Student: The site we are targeting on the Tox-REase-5 domain-containing protein from Pyxidicoccus fallax poses an awkward chemical problem. Exposed aromatic rings sit beside a stretch of glutamines, with acidic and basic side chains around them, so a binder has to offer greasy surface, polar partners and well-placed charge all at once. The binder is a 91-residue helical miniprotein. Every structure and every effect on binding here is computed from models, and none has been tested at the bench.
Target sequence: MTSRSVGGGGGGGSAKPPTAQGPGKWVSKKPAGSAESQRYQQQVTGRPASEVYMVNDVEYDGFSPHQVLLEAKGEQYQQFFDADGIPLPWFARGEGFKGLMEQARRQSQLAERLGLPLEWHVAEAHTTLAFEQLFKQAGLKNIQVVHVPLRPKR
Starting binder sequence: NYDEELYRLMKKLYDLLMKKFEKAVEKYGDLPYEKYKKYMKKDEKKFKKIAKKFIEKNFPEEDREESEKVIKRILKRKLEELLLIKKELEQ

Predicted starting complex, target first:
């Protein structure tokens, strides 16, 4: 819920050279979220946090050489879920949770139409389990949630 | 909105506690594993008390128990993670 994904929907800057492949394009965007969230995004995508992959009006954090649409969810999510991975009531009712699920739905629907895999790389093990349950319950069958810990700083 | 305030408060508490762990690692990081473990466990107990007081002060009664359980779980897992890292570095 670091707002990185919530701030999507803008393309148009002086985008990077055409090293992009697939159905979308890399666009420049002011990074959102904490420095730690930006570092995790760079870890997942291999690009600066100022670059996102846009397909139509749907924003993904990246697109891999193996043609996988990528989303990065760093640390600071696990405090919103109980031991069973259920969102705490005040989180479930809030704008952060609504935005998270809307992002997942938009990304899932477009990825399915494109026939492309979608991976959410998640830094926290507990959050990985929580997201897997949420997406299954919401019928978002094509989001593979992958636990990839944030690398320590050098 | 009250739910949004609890969201912000939980993020603030989480950040505070993670920063306290960072400082503890700086303080004890050069000690041998058994002393590092002892002091980190002692500090984790202090962090639990800080978290409990923060939740009691700022959260409505009906949300306190679940929020405290969540934070205690996170503190325990963070301590376990830091102890594992320290043990691996000494190998």
């Amino acid at each position: 819920m670091t707002s990185r994904s919530v701030g999507g929907g803008g393309g148009g800057g002086s985008a990077k050279p055409p090293t992009a492949q697939g159905p979308g394009k890399w666009v420049s965007k002011k990074p959102a979220g904490s420095a730690e969230s930006q570092r995790y995004q760079q870890q997942v995508t291999g690009r600066p946090a100022s670059e996102v992959y846009m397909v139509n009006d749907v924003e993904y954090d990246g697109f891999s050489p193996h043609q996988v649409l990528l989303e990065a969810k760093g640390e600071q999510y696990q405090q919103f879920f109980d031991a069973d991975g259920i969102p705490l009531p005040w989180f479930a009712r809030g704008e952060g949770f609504k935005g998270l699920m809307e992002q997942a739905r938009r990304q899932s629907q477009l990825a399915e139409r494109l026939g492309l895999p979608l991976e959410w790389h998640v830094a926290e093990a507990h959050t990985t389990l929580a997201f897997e349950q949420l997406f299954k319950q919401a019928g978002l069958k094509n989001i593979q949630v992958v636990h990839v810990p944030l690398r320590p700083k050098r | 909105n009250y739910d949004e305030e609890l969201y912000r408060l939980m993020k603030k508490l989480y950040d505070l506690l993670m920063k306290k762990f960072e400082k503890a690692v700086e303080k004890y990081g050069d000690l041998p594993y058994e002393k590092y473990k002892k002091y980190m466990k002692k500090d984790e107990k202090k962090f639990k008390k800080i978290a409990k007081k923060f939740i009691e002060k700022n959260f409505p009664e009906e949300d306190r128990e679940e929020s405290e359980k969540v934070i205690k779980r996170i503190l325990k897992r963070k301590l376990e993670e830091l102890l594992l890292i320290k043990k691996e570095l000494e190998q």

Tutor: Start with what the model shows. On binder helix 1, Leu6, Tyr7 and Met10 cover the target's Trp90, Phe80 and Phe91, while Asp3 forms a salt bridge with the target's Arg93. Further along, Tyr14 reaches the target's Gln76, Gln78 and Gln79. Helix 3 adds Val70, Arg73 and Ile74 around Gln78, Gln79 and Leu88. That design is the first current lead.

Student: Leu84 is on helix 3. Would the Leu84Glu mutant hurt the binder's grip on the target?

Tutor: No, binding is predicted to hold steady, so the current lead stays. Leu84 has no lasting contact with the target, and neither does Glu84. Swapping a greasy side chain for a charged one probably matters little here because nothing on the target is close enough to notice.

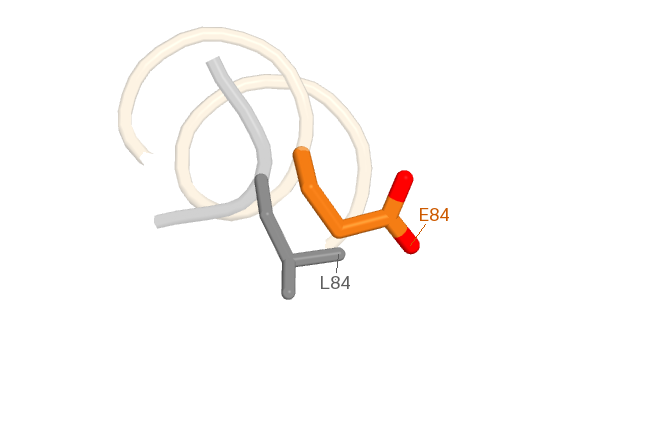
Close-up of Leu84Glu, with the old side chain gray and the new one orange; no target residue is close enough to be drawn. These views use one predicted model apiece and draw its polar contacts as dashes; a bond that most other predictions lack is treated as absent in the text.

Student: Now take three mutations together: Glu5Lys on helix 1, with Leu84Glu and Leu89Glu on helix 3. Is this mutant better, worse, or the same as the current lead for binding the target?

Tutor: Better, according to the predictions, and it becomes the current lead. None of the three positions touches the target before or after, so the contacts don't explain the gain. Leu84Glu alone looked neutral, which points to Glu5Lys, Leu89Glu or the combination, without telling us which.

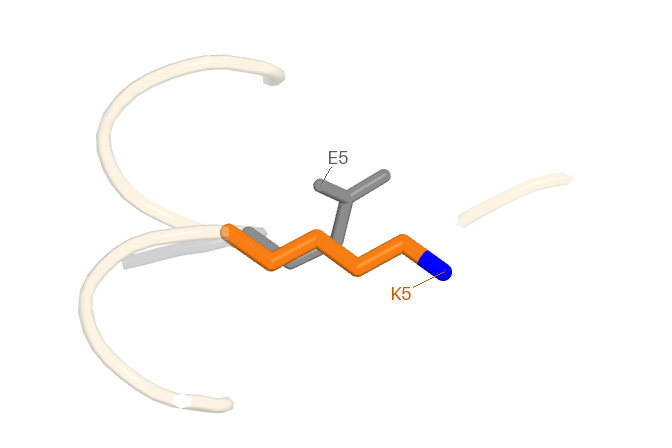
Close-up of Glu5Lys; no target residue is close enough to be drawn.

Student: From that lead, consider Glu4Gly and Lys11Asn on helix 1 with Arg73Ile on helix 3. Does this trio improve binding to the target?

Tutor: No, it is predicted to make binding far worse, and the current lead stays. Before the change, Glu4 hydrogen-bonds to the backbone of the target's Glu95, Lys11 only grazes Gln76, Gln79 and Phe80, and Arg73 hydrogen-bonds to the backbone of Gln78 and Phe81 while resting against His126. The model can't place the mutant reliably, so there are no new contacts to read. Losing several polar groups at once may contribute, but the blame can't be divided.

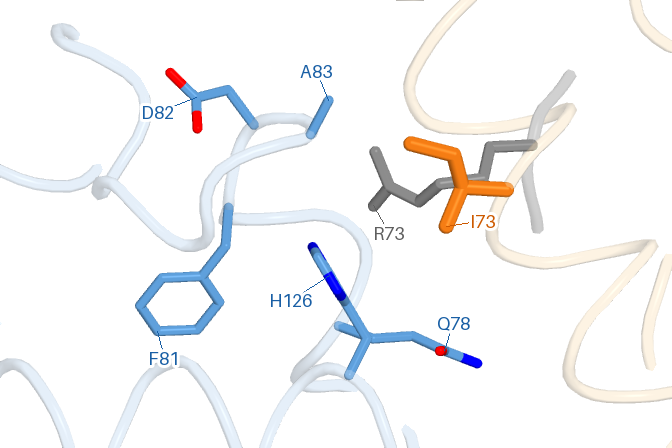
Close-up of Arg73Ile with the target's Gln78, Phe81, Asp82, Ala83 and His126.

Student: What about Lys11Met on helix 1 together with Glu81Arg on helix 3? Would that mutant hurt the binder's grip?

Tutor: Yes, it is predicted to weaken binding by a large margin, so the current lead is unchanged. Met11 actually sits more firmly against the target's Gln76 and Phe80 than Lys11 did, and Glu81Arg removes a negative charge that lay near the target's Glu75. Both changes look favorable on paper. Elsewhere, Tyr14 loses a hydrogen bond to Glu124 and Glu66 loses its contact with Leu88, but that hardly accounts for so large a drop.

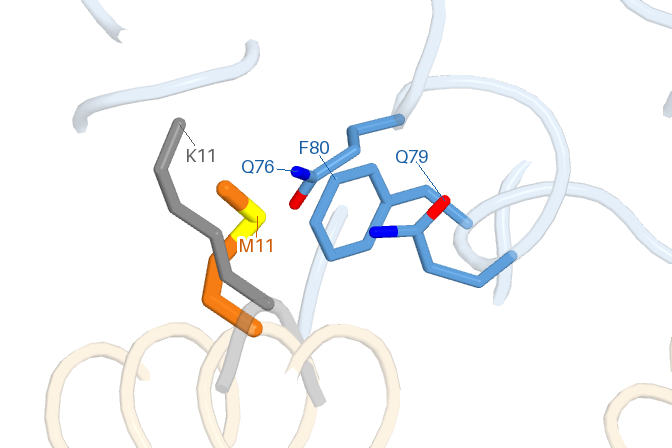
Close-up of Lys11Met with the target's Gln76, Gln79 and Phe80.

Student: Can you tell me whether Asp3Tyr plus Met10Ile, both on helix 1, is better, worse, or the same as the current lead?

Tutor: Far worse, by prediction, and the current lead stays. Asp3 pairs with the target's Arg93 and also touches Trp90; Met10 lies against Gln79, Phe80 and Trp90. The mutant has no trustworthy modeled position. Tyrosine can't supply the negative charge that Arg93 had as a partner, which is a likely cost, though Met10Ile may share the blame.

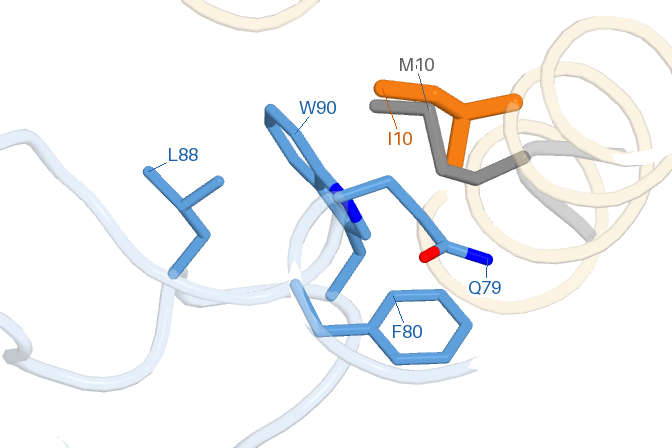
Close-up of Met10Ile with the target's Gln79, Phe80, Leu88 and Trp90.

Student: Leu6 is also on helix 1. Does Leu6Ile improve binding to the target?

Tutor: No, it is predicted to make binding far worse, and this time a single mutation is responsible. The current lead stays. Both Leu6 and Ile6 rest against the target's Trp90, so the contact survives on paper. Isoleucine carries the same greasy bulk in a different shape, and that may fit the ring less well, but the contacts alone don't show why the drop is so large.

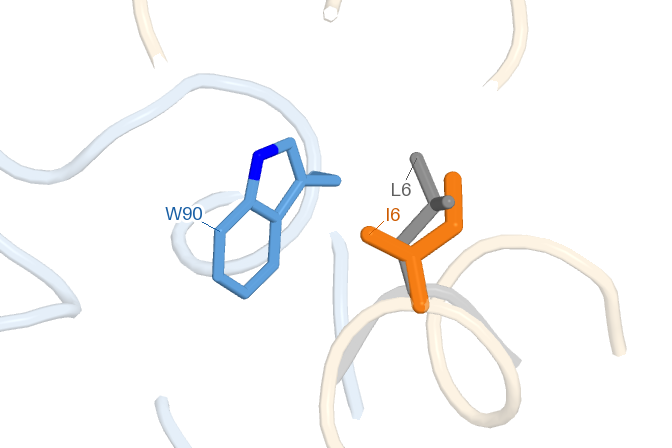
Close-up of Leu6Ile with the target's Trp90.

Student: Next, Asp15Lys on helix 1 and Asp30Asn in a loop. Would this mutant hurt the binder's grip?

Tutor: No, the predictions say it improves it, and it becomes the current lead, keeping the earlier three mutations. Neither position has a steady contact with the target before or after. The one recorded shift is that Glu4 moves away from the target's Glu95, a neighbor of like charge. That could help slightly, but the source of the gain remains unclear, as does each mutation's share.

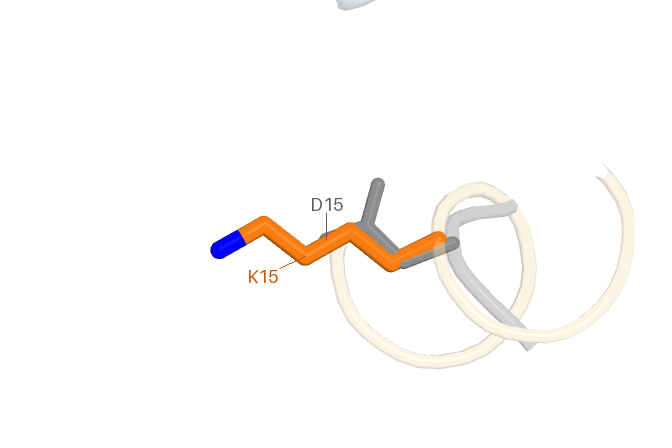
Close-up of Asp15Lys; no target residue is close enough to be drawn.

Student: Then Met10Pro on helix 1 with Pro60Ala in a loop: better, worse, or the same as the current lead?

Tutor: Far worse, as modeled, so the current lead stays. Met10 covers the target's Gln79, Phe80 and Trp90, whereas Pro60 has no steady contact. No reliable placement comes out for the mutant. Proline disrupts helices, and position 10 lies within one that carries much of the interface, so Met10Pro is the likelier culprit, though the pair was only tried together.

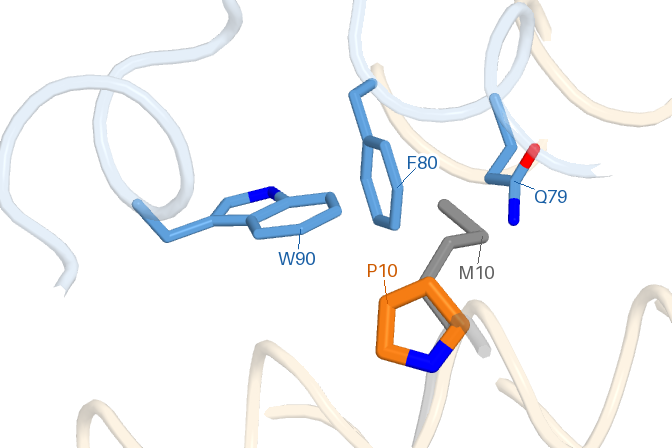
Close-up of Met10Pro with the target's Gln79, Phe80 and Trp90.

Student: On helix 3, does Val70Thr with Lys78Arg improve binding to the target?

Tutor: No, it is predicted to make binding worse, and the current lead holds. Thr70 keeps Val70's contacts with the target's Gln79 and Leu88. Lys78 has a salt bridge with Glu75, and Arg78 loses it despite having the same charge. That lost pairing is a plausible cause, though the more polar Thr70 could also matter beside Leu88.

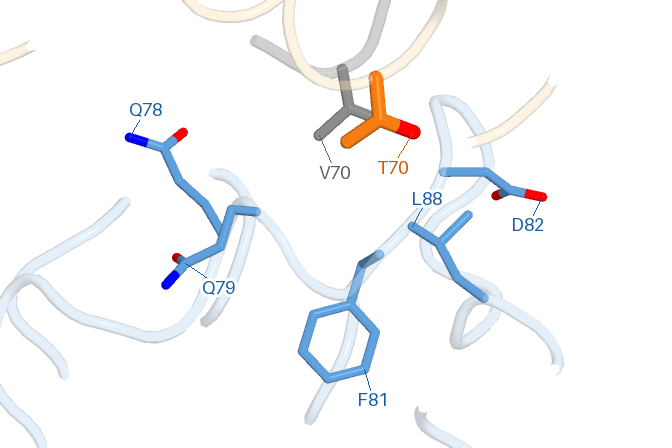
Close-up of Val70Thr with the target's Gln78, Gln79, Phe81, Asp82 and Leu88.

Student: Arg73 on helix 3 hydrogen-bonds to the backbone of the target's Phe81 and rests against His126. Would Arg73Glu hurt the binder's grip?

Tutor: No, it is predicted to improve it, and it becomes the current lead. That is surprising, since Glu73 gives up both contacts and only grazes Ala83. Meanwhile the binder's Arg77 gains a hydrogen bond to Gln78, and Glu66 no longer sits near the like-charged Asp82. Those shifts may compensate, but they don't prove why the swap helps.

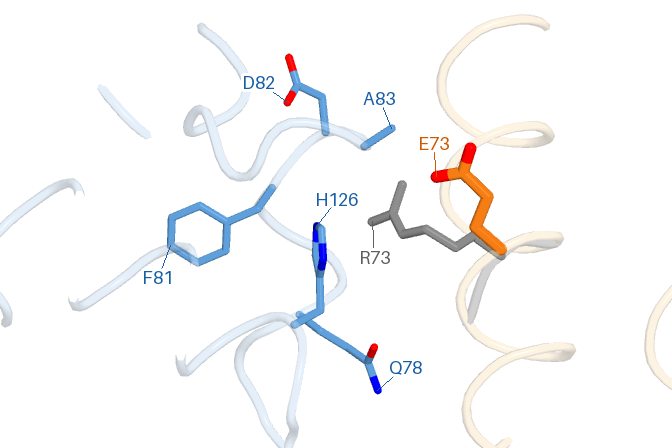
Close-up of Arg73Glu with the target's Gln78, Phe81, Asp82, Ala83 and His126.

Student: Is Tyr14Ser, on helix 1, better, worse, or the same as the current lead?

Tutor: Worse, in the predictions, and the current lead stays. Tyr14 lies against the target's Glu75, Gln76, Gln78 and Gln79 and hydrogen-bonds to Gln78 and Glu124. Ser14 keeps only a touch on Gln79 and a hydrogen bond to Gln76, while Lys15 adds a backbone hydrogen bond to Gln76. Serine is probably too small to replace the tyrosine's broad contact.

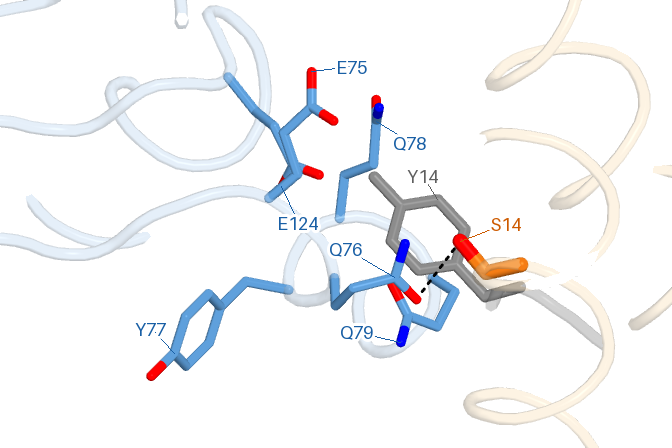
Close-up of Tyr14Ser with the target's Glu75, Gln76, Tyr77, Gln78, Gln79 and Glu124.

Student: Glu22, further along helix 1, forms a salt bridge with the target's Lys153. Does Glu22Gly improve binding?

Tutor: No, it is predicted to be roughly neutral, so the current lead stays. Gly22 touches nothing on the target, and the salt bridge is gone. Since this is a lone mutation, it suggests that this charge pair contributes little to the modeled binding.

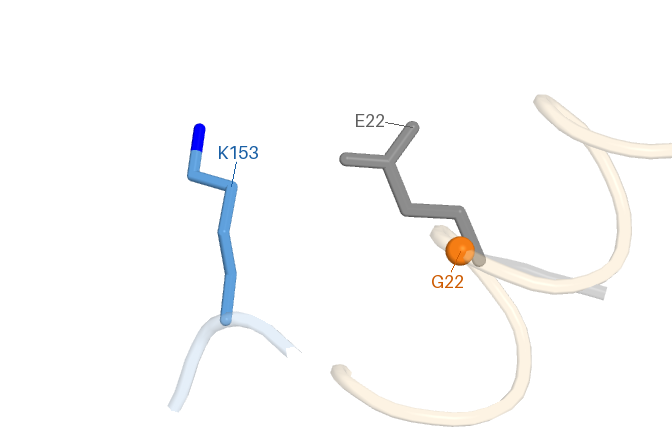
Close-up of Glu22Gly with the target's Lys153.

Student: Try Met18Lys and Val25Met on helix 1 with Glu81Met on helix 3. Would that mutant hurt the binder's grip?

Tutor: No, binding is expected to hold steady, and the current lead stays. Lys18 gains a salt bridge with the target's Glu36 and a hydrogen bond to the backbone of Glu75, where Met18 only grazed Glu75. Val25 loses a faint touch on Pro152, and Glu81Met removes a like charge near Glu75. Against that, Tyr14 loses contact with Glu75 and Gln76, and Glu22 loses its bridge to Lys153. Gains and losses may simply cancel.

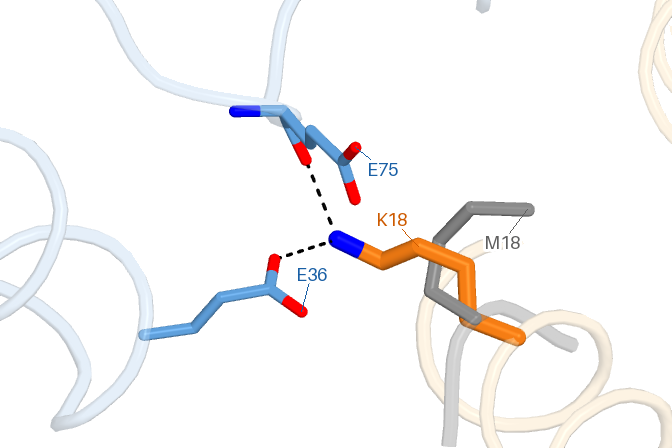
Close-up of Met18Lys with the target's Glu36 and Glu75.

Student: How does Leu6Met on helix 1 with Lys78Asn on helix 3 compare: better, worse, or the same as the current lead?

Tutor: Worse, the predictions say, and the current lead stays. Met6 still rests against the target's Trp90, as Leu6 does. Asn78 has no charge to pair with Glu75, so Lys78's salt bridge disappears, and Ile85 also loses Pro152. The missing charge is a reasonable suspect, but Leu6Met can't be cleared.

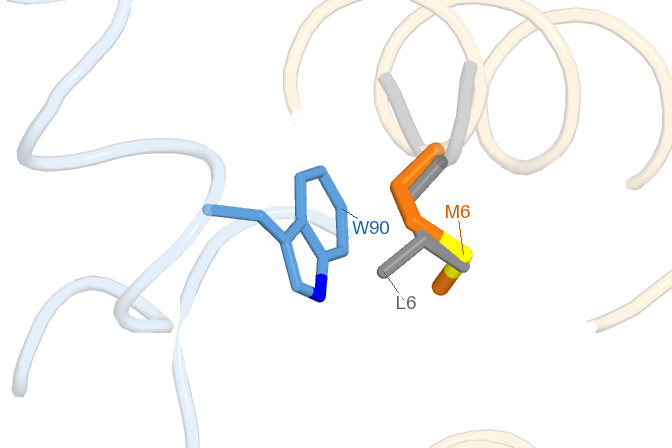
Close-up of Leu6Met with the target's Trp90.

Student: Does Tyr14Val on helix 1, again with Lys78Asn, improve binding to the target?

Tutor: No, it is predicted to make binding far worse, leaving the current lead in place. Val14 keeps only Gln79 of Tyr14's many contacts, and it can't hydrogen-bond through its side chain to Gln78 or Glu124. The Lys78 bridge to Glu75 goes too, and the whole binder settles differently, losing Glu22's bridge to Lys153 and Ile85's contact with Pro152. Loss of the tyrosine's size and polarity probably contributes, but the two mutations aren't separated.

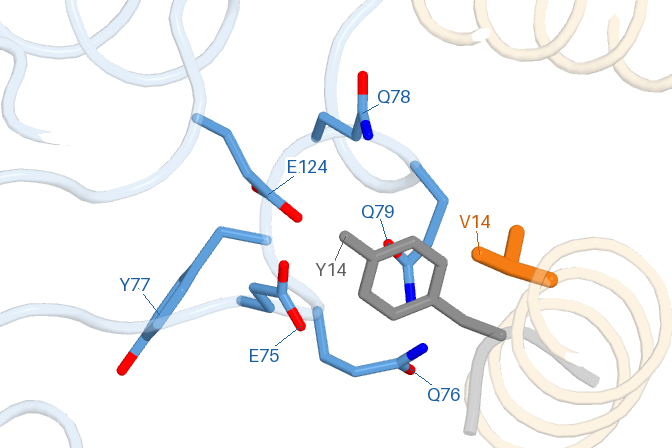
Close-up of Tyr14Val with the target's Glu75, Gln76, Tyr77, Gln78, Gln79 and Glu124.

Student: Now Tyr7Leu on helix 1 with Ile74His and Arg77Thr on helix 3. Would this mutant hurt the grip?

Tutor: Yes, it is predicted to weaken binding greatly, and the current lead stays. Leu7 still meets the target's Phe80 and Trp90 but loses Phe91. His74 gains hydrogen bonds to His126 and to the backbone of Gln78 and Phe81, yet Thr77 gives up Arg77's hydrogen bonds to Gln78 and His126. The new polar contacts evidently don't make up for the losses in the model, perhaps because an aromatic ring is missing among the target's own.

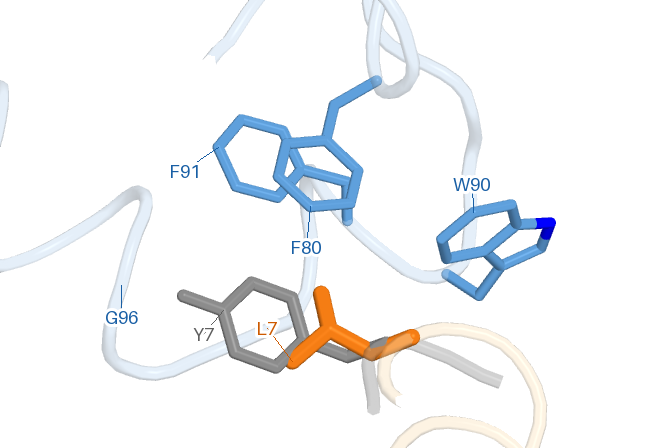
Close-up of Tyr7Leu with the target's Phe80, Trp90, Phe91 and Gly96.

Student: Is Asp3Gln on helix 1, with Lys78Tyr and Ile85Met on helix 3, better, worse, or the same as the current lead?

Tutor: Far worse, by prediction, so the current lead stays. Gln3 touches the target's Arg93 and Gly94 but, being uncharged, can't keep Asp3's salt bridge with Arg93. Tyr78 likewise loses the bridge to Glu75, and Met85 loses Pro152. The binder shifts, bringing Phe59, Asp63 and Ser67 to Trp90. Losing two charge pairs is a likely part of the cost.

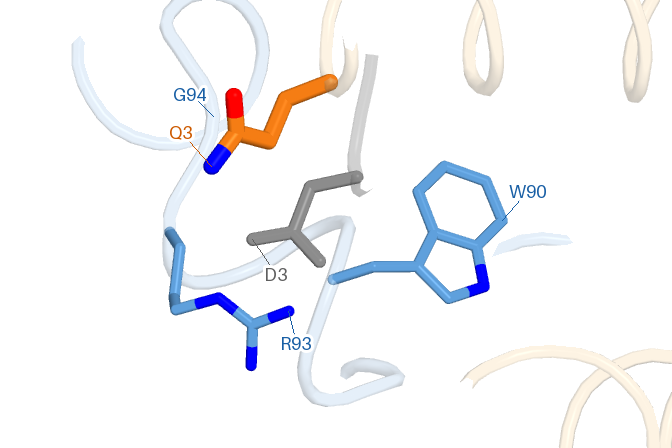
Close-up of Asp3Gln with the target's Trp90, Arg93 and Gly94.

Student: Asp3Phe and Tyr7Leu on helix 1, with Val70Leu on helix 3: does this set improve binding?

Tutor: No, it is predicted to make binding far worse, and the current lead stays. Phe3 lies against the target's Trp90 and Arg93 but has no charge to offer Arg93. Leu7 again loses Phe91, and the bulkier Leu70 only grazes its neighbors, where Val70 sat firmly against Gln79. Extra greasy surface doesn't seem to substitute for the lost charge and ring, though the three effects can't be told apart.

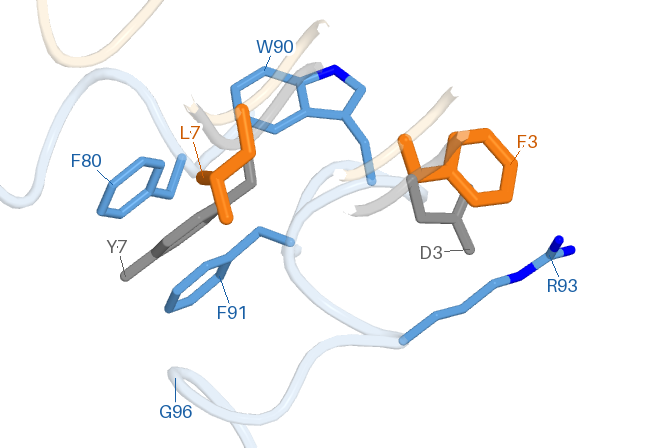
Close-up of Tyr7Leu and Asp3Phe with the target's Phe80, Trp90, Phe91, Arg93 and Gly96.

Student: So which design finishes as the best?

Tutor: The one carrying Glu5Lys, Asp15Lys, Asp30Asn, Arg73Glu, Leu84Glu and Leu89Glu. It is predicted to bind far better than the starting design, with a confidently modeled interface.
Final binder sequence: NYDEKLYRLMKKLYKLLMKKFEKAVEKYGNLPYEKYKKYMKKDEKKFKKIAKKFIEKNFPEEDREESEKVIKEILKRKLEELLEIKKEEEQ

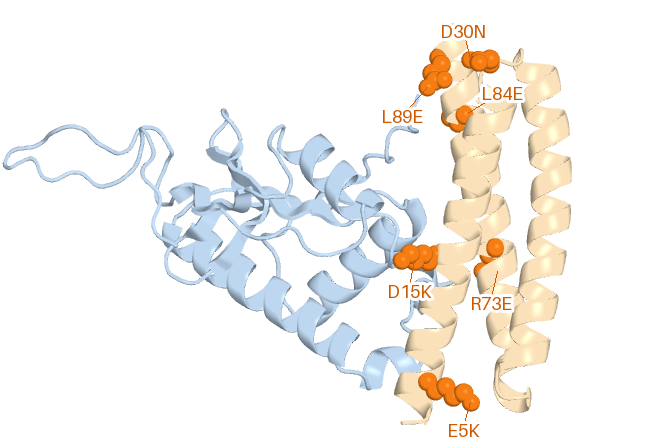
The whole final complex, with the target pale blue, the binder pale orange, and the side chains that differ from the start as orange spheres.

Student: What does this target want from a binder, then?

Tutor: The predictions favor a helix 1 that keeps its greasy and aromatic face against the target's Phe80, Trp90 and Phe91. Leucine at 6 is the clearest case, since isoleucine alone costs a lot; methionine also ranks lower, but in company. Tyrosine at 7 and methionine at 10 look worth keeping, although their replacements were always tested alongside others. Position 14 wants a large side chain that can also hydrogen-bond among the glutamines: serine alone is worse, and valine does badly in a pair.

For charge, the predictions favor aspartate at 3 facing the target's Arg93 and lysine at 78 facing Glu75. Every substitute at either site comes out worse, but always with companions, so treat these as strong hints. Valine at 70 carries the same caveat. Not every charge pair matters equally: Glu22 can lose its bridge to Lys153 at no predicted cost. Nor is every contact worth defending, since glutamate at 73 outranks an arginine that makes more of them.

Avoid proline within helix 1, and avoid trading Asp3 for a greasy or merely polar side chain. Away from the interface, changes in charge at 5, 15, 30, 84 and 89 are tolerated or helpful in the combinations tried, for reasons the contacts don't reveal.